Researcher: The target is a GrpB family protein from Ktedonobacterales: MITIVPYDTDWPEQFMLVARPLRAALGDLALRIDHIGSTSVPDLAAKDIIDVQITVADFACTPQLVTLLGTLGYTQAPGIVSDHVPPLYEGPATDWEKRYFRQPADLRPMHLHVRA

The starting binder is a nanobody: QVQLVESGGGLVQPGGSLRLSCAASGFPFEFFSMNWYRQVPGQGLEWVTSISYDGTLSYADSVKGRFTVSRDNPKSTVSLQMNSLKPEDTGVYYCMATFGVFPSVKHWGQGTQVTVSS

This is the structural model for those sequences.
């Protein structure tokens, strides 16, 4: 069970430990790899979960992502293909598309989001 | 695609030496621990040696002092220098890569035959 804890000053280093293998596996497919969510905000109490965002050019690379992330044990969560679109948003709904990957059981708690 | 390809096996006399090589591709090699296993005729797989992603070495008691494992991250290779070979070292040697603590990820090579015989 994961509870809210005080900000942990090790969270930035823990993100980097996760991000380096991801960059090595994905190479140029990953335009950016960013620490997001509550653990990325200094001094903010949060659940001890590292949220990672990978930015890609478009989702045509999803089969490559599945293969390359699979070399590190990540698996795609097949039912998660978008964030919730706010009711008043006036842009295209495709702005909210994402892919979501689960980490292998022996890595620390994290969420892996892929957006274009 | 993930590939691990062993080479360097062969027939050698007792007391001789061989150097095995394992060429890796298709995964981020530098973050993986590399392992050598062997299958001795009539027995299951036996762990021989490991070199962790951070360079830490470990050896089975039966090979300590005779075998040396090393890795070359820029070339994505791991090597096994086998000296003072004995007939009981005969077997198929497999390279294996691991990621995670269990580990969650294992990648296996196809094996190379080592035969130590007069």
């Amino acid at each position: 069970m994961i509870t809210i804890v005080p900000y942990d000053t090790d969270w930035p280093e823990q993100f980097m430990l996760v991000a380096r293998p991801l960059r090595a596996a994905l190479g140029d497919l990953a335009l950016r790899i960013d620490h997001i969510g509550s653990t990325s905000v200094p001094d903010l109490a949060a659940k001890d979960i590292i949220d990672v965002q990978i930015t890609v050019a478009d989702f045509a690379c999803t089969p490559q992502l599945v293969t390359l992330l699979g070399t590190l044990g990540y698996t795609q969560a097949p039912g998660i293909v978008s964030d919730h679109v706010p009711p008043l948003y006036e842009g295209p709904a495709t702005d909210w598309e994402k892919r979501y990957f689960r980490q292998p059981a022996d890595l620390r708690p994290m969420h892996l989001h892929v957006r274009a | 695609q993930v590939q691990l390809v062993e080479s360097g096996g062969g027939l050698v006399q007792p007391g001789g030496s061989l150097r095995l090589s394992c060429a890796a591709s298709g995964f981020p090699f530098e973050f993986f621990s590399m392992n050598w296993y062997r299958q001795v005729p009539g027995q299951g797989l036996e762990w021989v040696t490991s070199i962790s992603y951070d360079g830490t070495l470990s050896y089975a008691d039966s090979v300590k002092g005779r075998f040396t494992v090393s890795r070359d991250n820029p070339k994505s290779t791991v090597s096994l220098q086998m000296n003072s070979l004995k007939p009981e070292d005969t077997g198929v040697y497999y390279c294996m890569a691991t990621f995670g603590v269990f580990p969650s990820v294992k990648h296996w090579g196809q094996g190379t035959q080592v035969t130590v015989s007069s």

Which site are we discussing?

Modeller: A largely nonpolar patch of the target: Leu17, Val18, Arg20, Pro21, Ala24, Ala25, Thr71 and Leu72 in helices, Met110 in a strand, and Gly73, Tyr74, Gln103, Pro104 and Leu107 in loops. Numbering is sequential along each chain, without antibody conventions. All structures and binding effects are model predictions, so experiments might disagree. Each round is compared with the parent sequence, the best design so far.

Researcher: Does Phe32→Leu, in the nanobody's CDR1 loop, tighten or loosen the modelled complex?

Modeller: It loosens it. An aromatic ring gives way to a smaller branched chain, but neither this variant nor the starting nanobody is placed reliably on the target, so contacts cannot say why.

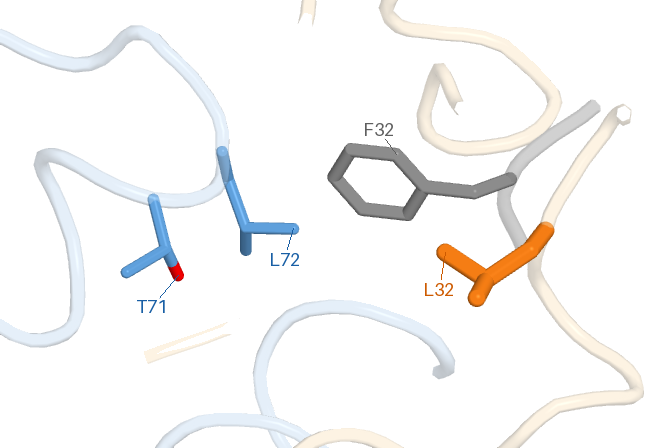
Phe32→Leu near target Thr71 and Leu72, with the old side chain gray, the new one orange and target residues blue. Only one of the repeated predictions is pictured each time, with dashes for its possible hydrogen bonds; the text counts only contacts that most of the models share.

Researcher: Does Ser104→Arg, in CDR3, make a better predicted binder?

Modeller: No, a worse one. The replacement adds length and positive charge, and the binding position remains uncertain.

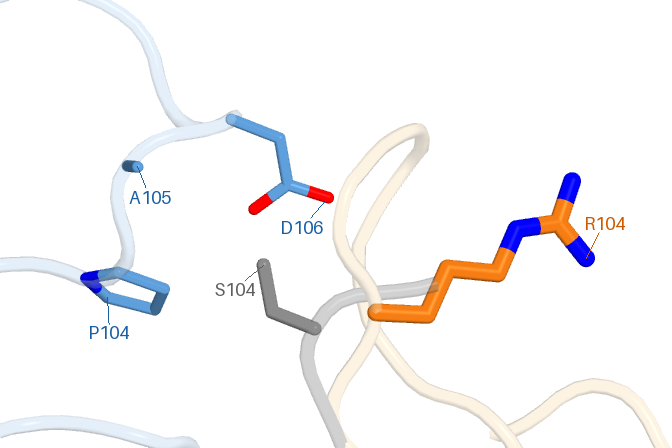
Ser104→Arg near target Pro104, Ala105 and Asp106.

Researcher: Is predicted binding better after Pro28→Met/Phe99→Ile?

Modeller: It's worse. CDR1 loses a rigid proline and CDR3 an aromatic ring. There is still no dependable pose, and the two effects cannot be separated.

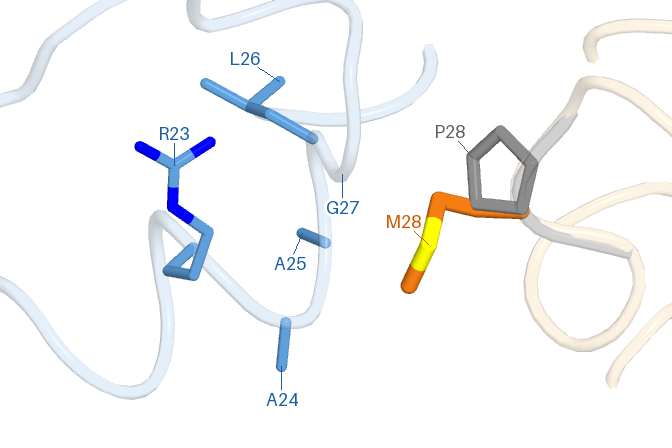
Pro28→Met near target Arg23 to Gly27, with the old binder laid onto the new pose.

Researcher: Would Phe99→Thr be worth keeping?

Modeller: No, predicted binding declines. Shrinking this CDR3 ring to a small polar group may remove useful hydrophobic surface, though there are no trustworthy contacts to check.

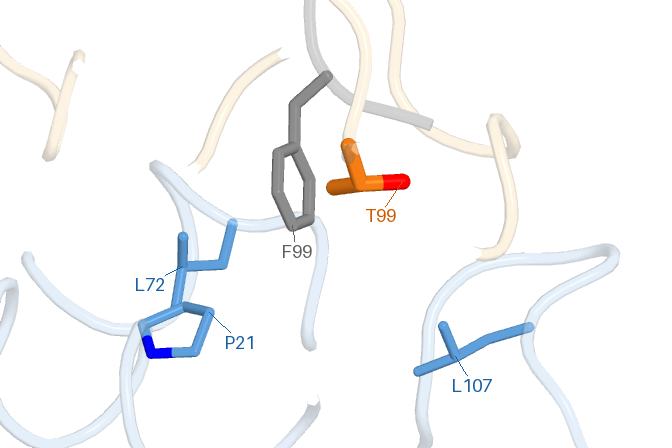
Phe99→Thr near target Pro21, Leu72 and Leu107.

Researcher: Does Phe27→Lys/Phe102→His/Pro103→Leu tighten or loosen the computed complex?

Modeller: It loosens it. Phenylalanines in CDR1 and CDR3 become more polar, and CDR3 loses a proline's constraint. The placement stays unresolved, and the parent sequence is still the starting one.

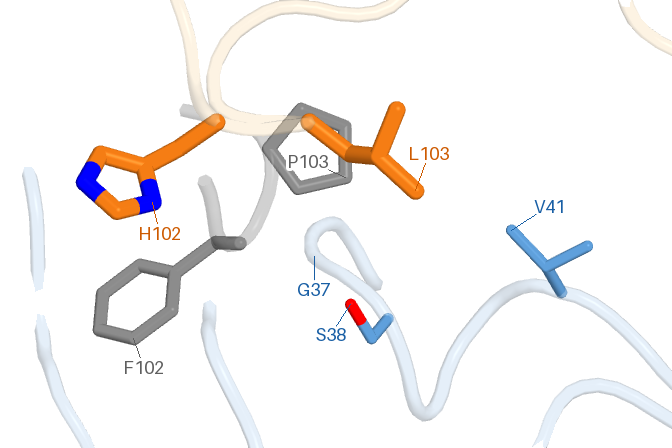
Phe102→His/Pro103→Leu near target Gly37, Ser38 and Val41, with the old binder laid onto the new pose.

Researcher: Does Gly100→Ser, in CDR3, make a better binder?

Modeller: Yes, a far better one in the prediction, and it becomes the parent sequence. The nanobody now takes a well-defined position, although Ser100 itself has no lasting contact with the target. Glycine allows unusual backbone freedom, so replacing it may steady CDR3 in a shape that lets its hydrophobic neighbours engage.

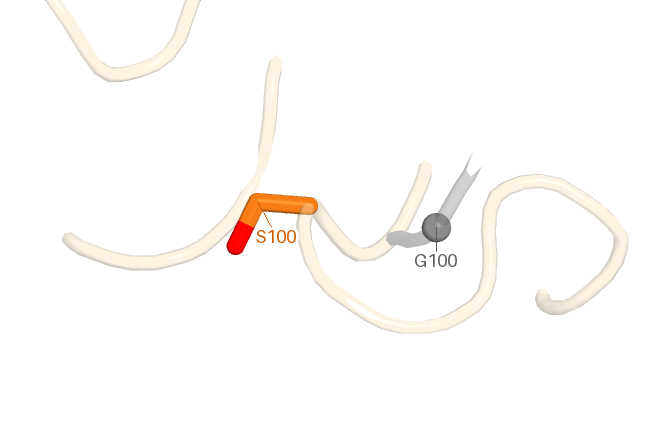
Gly100→Ser, with the old binder laid onto the new pose and no target residue close enough to draw.

Researcher: Is binding better after Phe27→Trp/Val105→Glu?

Modeller: It's predicted to be far worse. In the parent sequence, CDR1's Phe27 only brushes target Thr71, while CDR3's Val105 rests on target Leu72 and Gly73. The variant loses its defined pose. A carboxylate plausibly suits that nonpolar spot poorly, but the bulkier tryptophan could contribute.

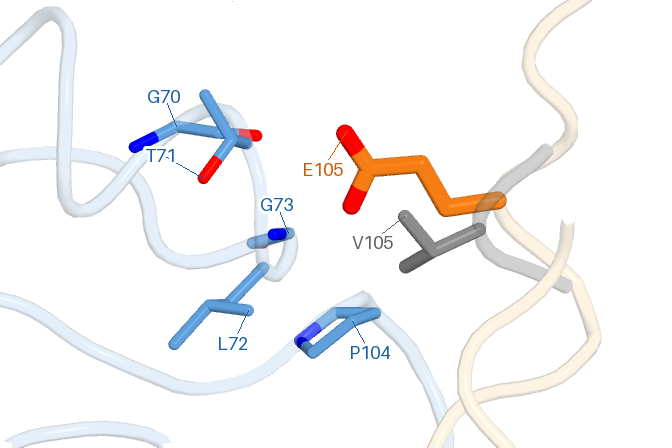
Val105→Glu near target Thr71, Leu72 and Gly73, with the variant laid onto the earlier design's pose.

Researcher: Would Thr56→Ile, in CDR2, be worth keeping?

Modeller: Not especially; predicted binding barely changes, so the parent sequence stands. Neither residue holds a contact with the target, so the added hydrophobic surface apparently has nothing to meet.

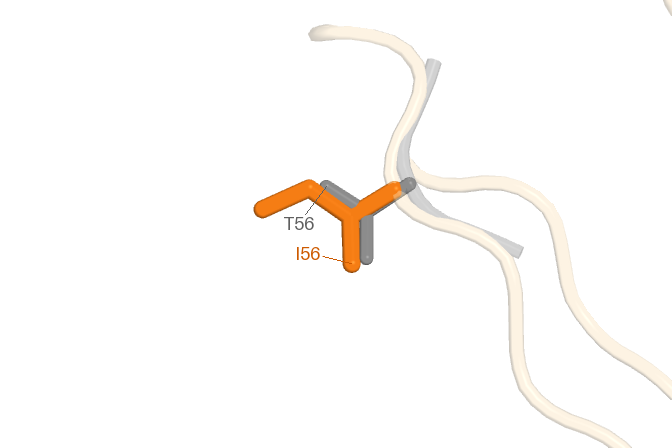
Thr56→Ile, with no target residue close enough to draw.

Researcher: What does Phe99→Val/Ser104→Lys do to the modelled complex?

Modeller: It loosens it greatly. Before the change, the nanobody's Phe99 lies against target Pro21 and Leu72, and its Ser104 grazes target Pro104 and Leu107. Afterwards the placement is unreliable. Valine may be too short to bridge the two helices, though the lysine is also suspect: both smaller residues at 99 and a positive charge at 104 appear in earlier setbacks.

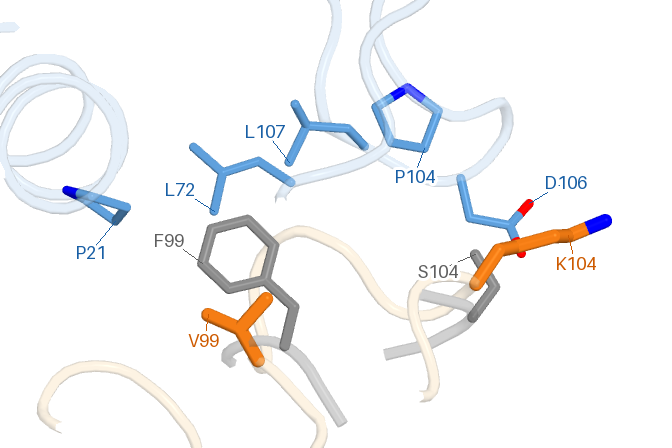
Phe99→Val/Ser104→Lys near target Pro21, Leu72, Pro104 and Leu107.

Researcher: Does Phe31→Tyr/Phe32→Leu/Phe99→Trp make a better predicted binder?

Modeller: No, a far worse one. The parent's Phe31, in CDR1, covers target Arg20, Pro21 and Ala24, its Phe32 meets target Leu72, and its Phe99 spans Pro21 and Leu72. No clear pose survives. Although all the new residues are largely hydrophobic, this cluster seems to need particular shapes; which replacement matters most is unknown.

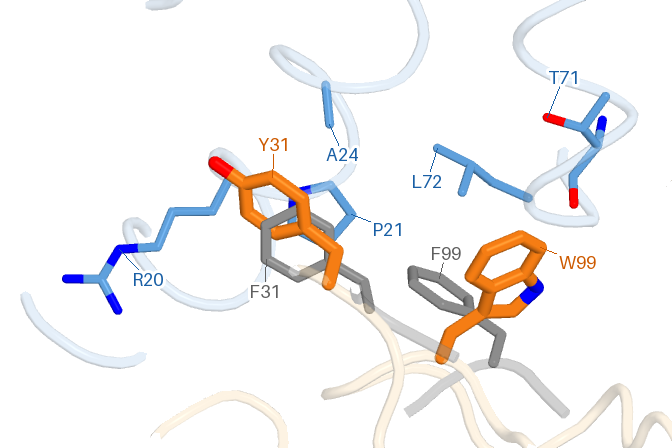
Phe31→Tyr/Phe99→Trp near target Arg20, Pro21, Ala24 and Leu72.

Researcher: Is computed binding better after Pro28→Ser/Phe102→Leu?

Modeller: It's much worse. The nanobody's Pro28 nestles against target Ala24, Ala25 and Leu72, and its Phe102 sits among target Tyr74, Gln103, Pro104, Leu107 and Met110. The variant cannot be placed with confidence. Serine lacks proline's nonpolar ring and leucine lacks phenylalanine's broad face, so either could weaken the fit.

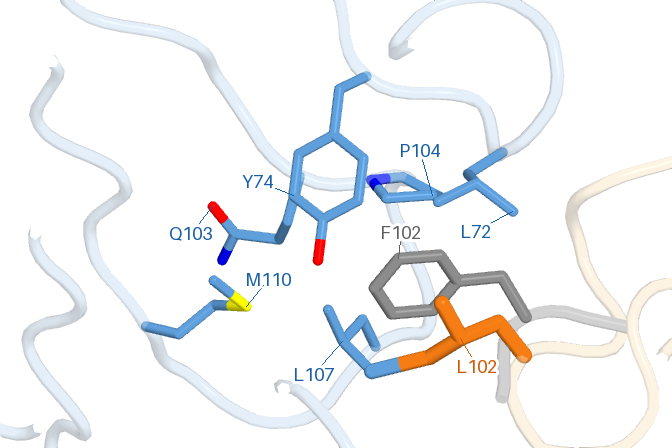
Phe102→Leu near target Tyr74, Gln103, Pro104, Leu107 and Met110.

Researcher: Would Thr98→Gln/Val101→Leu, both in CDR3, be worth keeping?

Modeller: Yes, predicted binding improves, and both enter the parent sequence. Val101 only skims target Leu17, Val18 and Pro21, whereas the longer Leu101 settles onto target Val18 and Met110. That extra hydrophobic reach is a likely explanation. Position 98 has no persistent target contact either way, but glutamine might help indirectly.

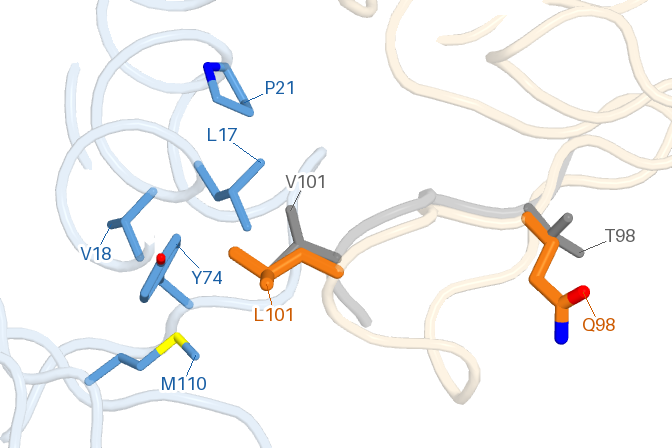
Thr98→Gln/Val101→Leu near target Leu17, Val18, Pro21 and Met110.

Researcher: Does Leu101→Gly tighten or loosen the predicted complex?

Modeller: It loosens it sharply. The side chain that meets target Val18 and Met110 is gone, and the pose becomes uncertain. This lone replacement shows that the position matters, probably through packing, though glycine may also make CDR3 floppier.

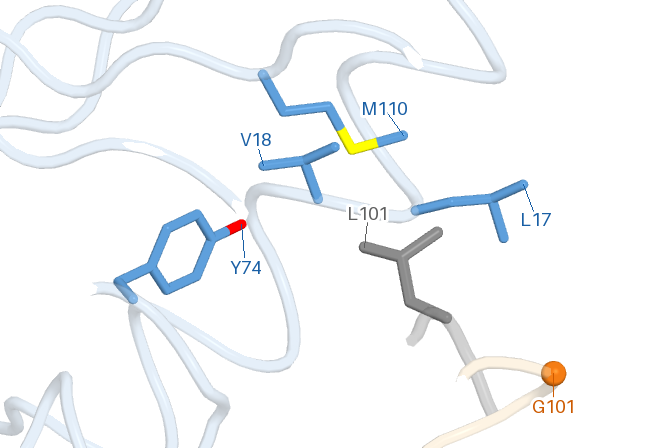
Leu101→Gly near target Val18 and Met110, with the variant laid onto the earlier design's pose.

Researcher: Does Asp54→Glu/Ser58→Lys/Ser100→Phe make a better binder?

Modeller: Yes, according to the model, and all three are carried forward. Where Ser100 has no stable partner, Phe100 lays its ring on target Leu17 and Pro21, extending CDR3's nonpolar contact along the helix. Positions 54 and 58, in CDR2, form no steady target contacts before or after. That points toward the phenylalanine, although its effect is not isolated.

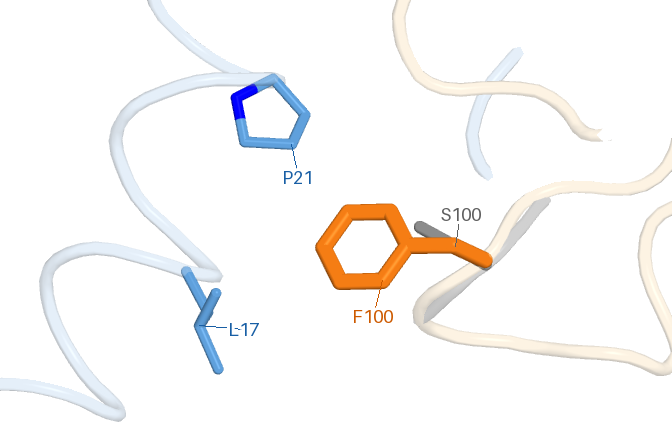
Ser100→Phe near target Leu17 and Pro21.

Researcher: Is binding better after Phe27→Arg/Phe100→Tyr?

Modeller: It's predicted to be far worse, despite new hydrogen bonds. Arg27, replacing a ring that just grazes target Thr71, bonds to the backbone of target Ala24 and, through its own backbone, to Thr71. Tyr100 keeps the packing on target Leu17 and Pro21 and bonds to Leu17's backbone.

Elsewhere the fit shifts. The nanobody's Phe102 gains contact with target Leu72 and Gly73, its Val105 trades target Leu72 for Pro104, and its His107 loses both its packing and its backbone hydrogen bond with target Thr71. Those losses, and the cost of pulling polar groups out of water, may outweigh the new bonds.

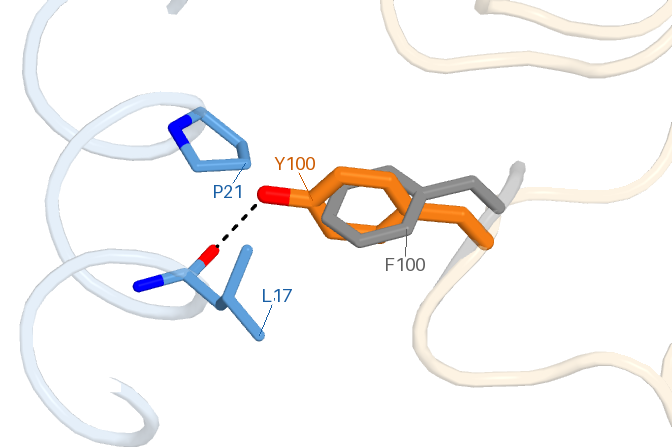
Phe100→Tyr near target Leu17 and Pro21.

Researcher: Would Pro28→Arg/Leu101→Asp be worth keeping?

Modeller: No, expected binding declines steeply. The parent's Pro28 fits against target Ala24, Ala25 and Leu72, and its Leu101 against target Val18 and Met110. With charges at both positions, no credible pose remains. Neither nonpolar spot offers an obvious charged partner, so either replacement could be responsible.

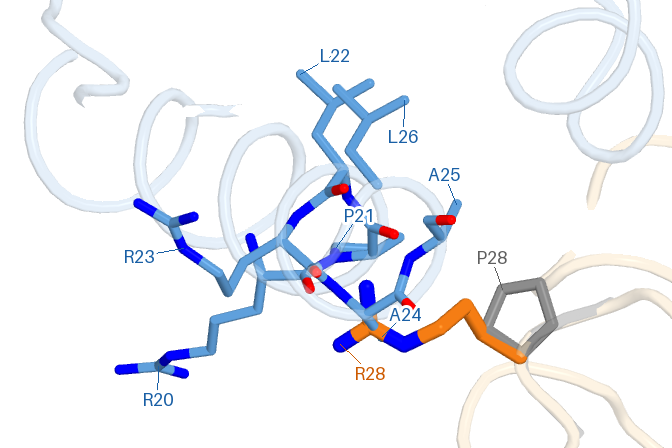
Pro28→Arg near target Arg20 to Leu26, with the variant laid onto the earlier design's pose.

Researcher: Which design comes out best overall?

Modeller: The one carrying Asp54→Glu/Ser58→Lys/Thr98→Gln/Gly100→Phe/Val101→Leu. Its predicted binding is far better than the start's, and its interface is modelled with confidence: QVQLVESGGGLVQPGGSLRLSCAASGFPFEFFSMNWYRQVPGQGLEWVTSISYEGTLKYADSVKGRFTVSRDNPKSTVSLQMNSLKPEDTGVYYCMAQFFLFPSVKHWGQGTQVTVSS

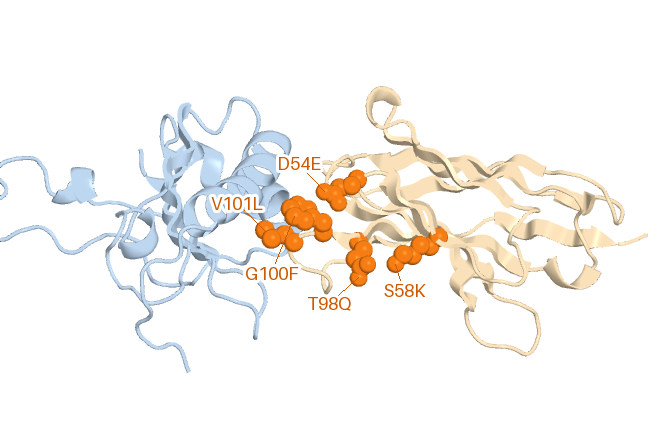
The whole final complex, with the target pale blue, the binder pale orange and side chains that differ from the start as orange spheres.

Researcher: What does this target want from a binder?

Modeller: The predictions favor closely fitted hydrophobic side chains on CDR1 and CDR3. The nanobody's Pro28, Phe31, Phe32 and Phe99 cover the helical surface around target Pro21, Ala24 and Leu72. Position 100 does better without glycine, and the best design puts an aromatic ring there against target Leu17 and Pro21. Position 101 favors a leucine-sized chain reaching target Val18 and Met110, and position 102 a broad ring beside target Tyr74, Pro104 and Leu107. At the edge, the nanobody's Val105 meets target Leu72, its framework Val2 touches target Thr71, and its His107 hydrogen-bonds to Thr71's backbone.

The predictions argue against glycine at 100 or 101, shrinking or reshaping the contacting phenylalanines, placing charges on the nonpolar patch, and adding hydrogen bonds at the expense of the existing fit. Much of that evidence comes from combined replacements, so it is firmer for the pattern than for any single position.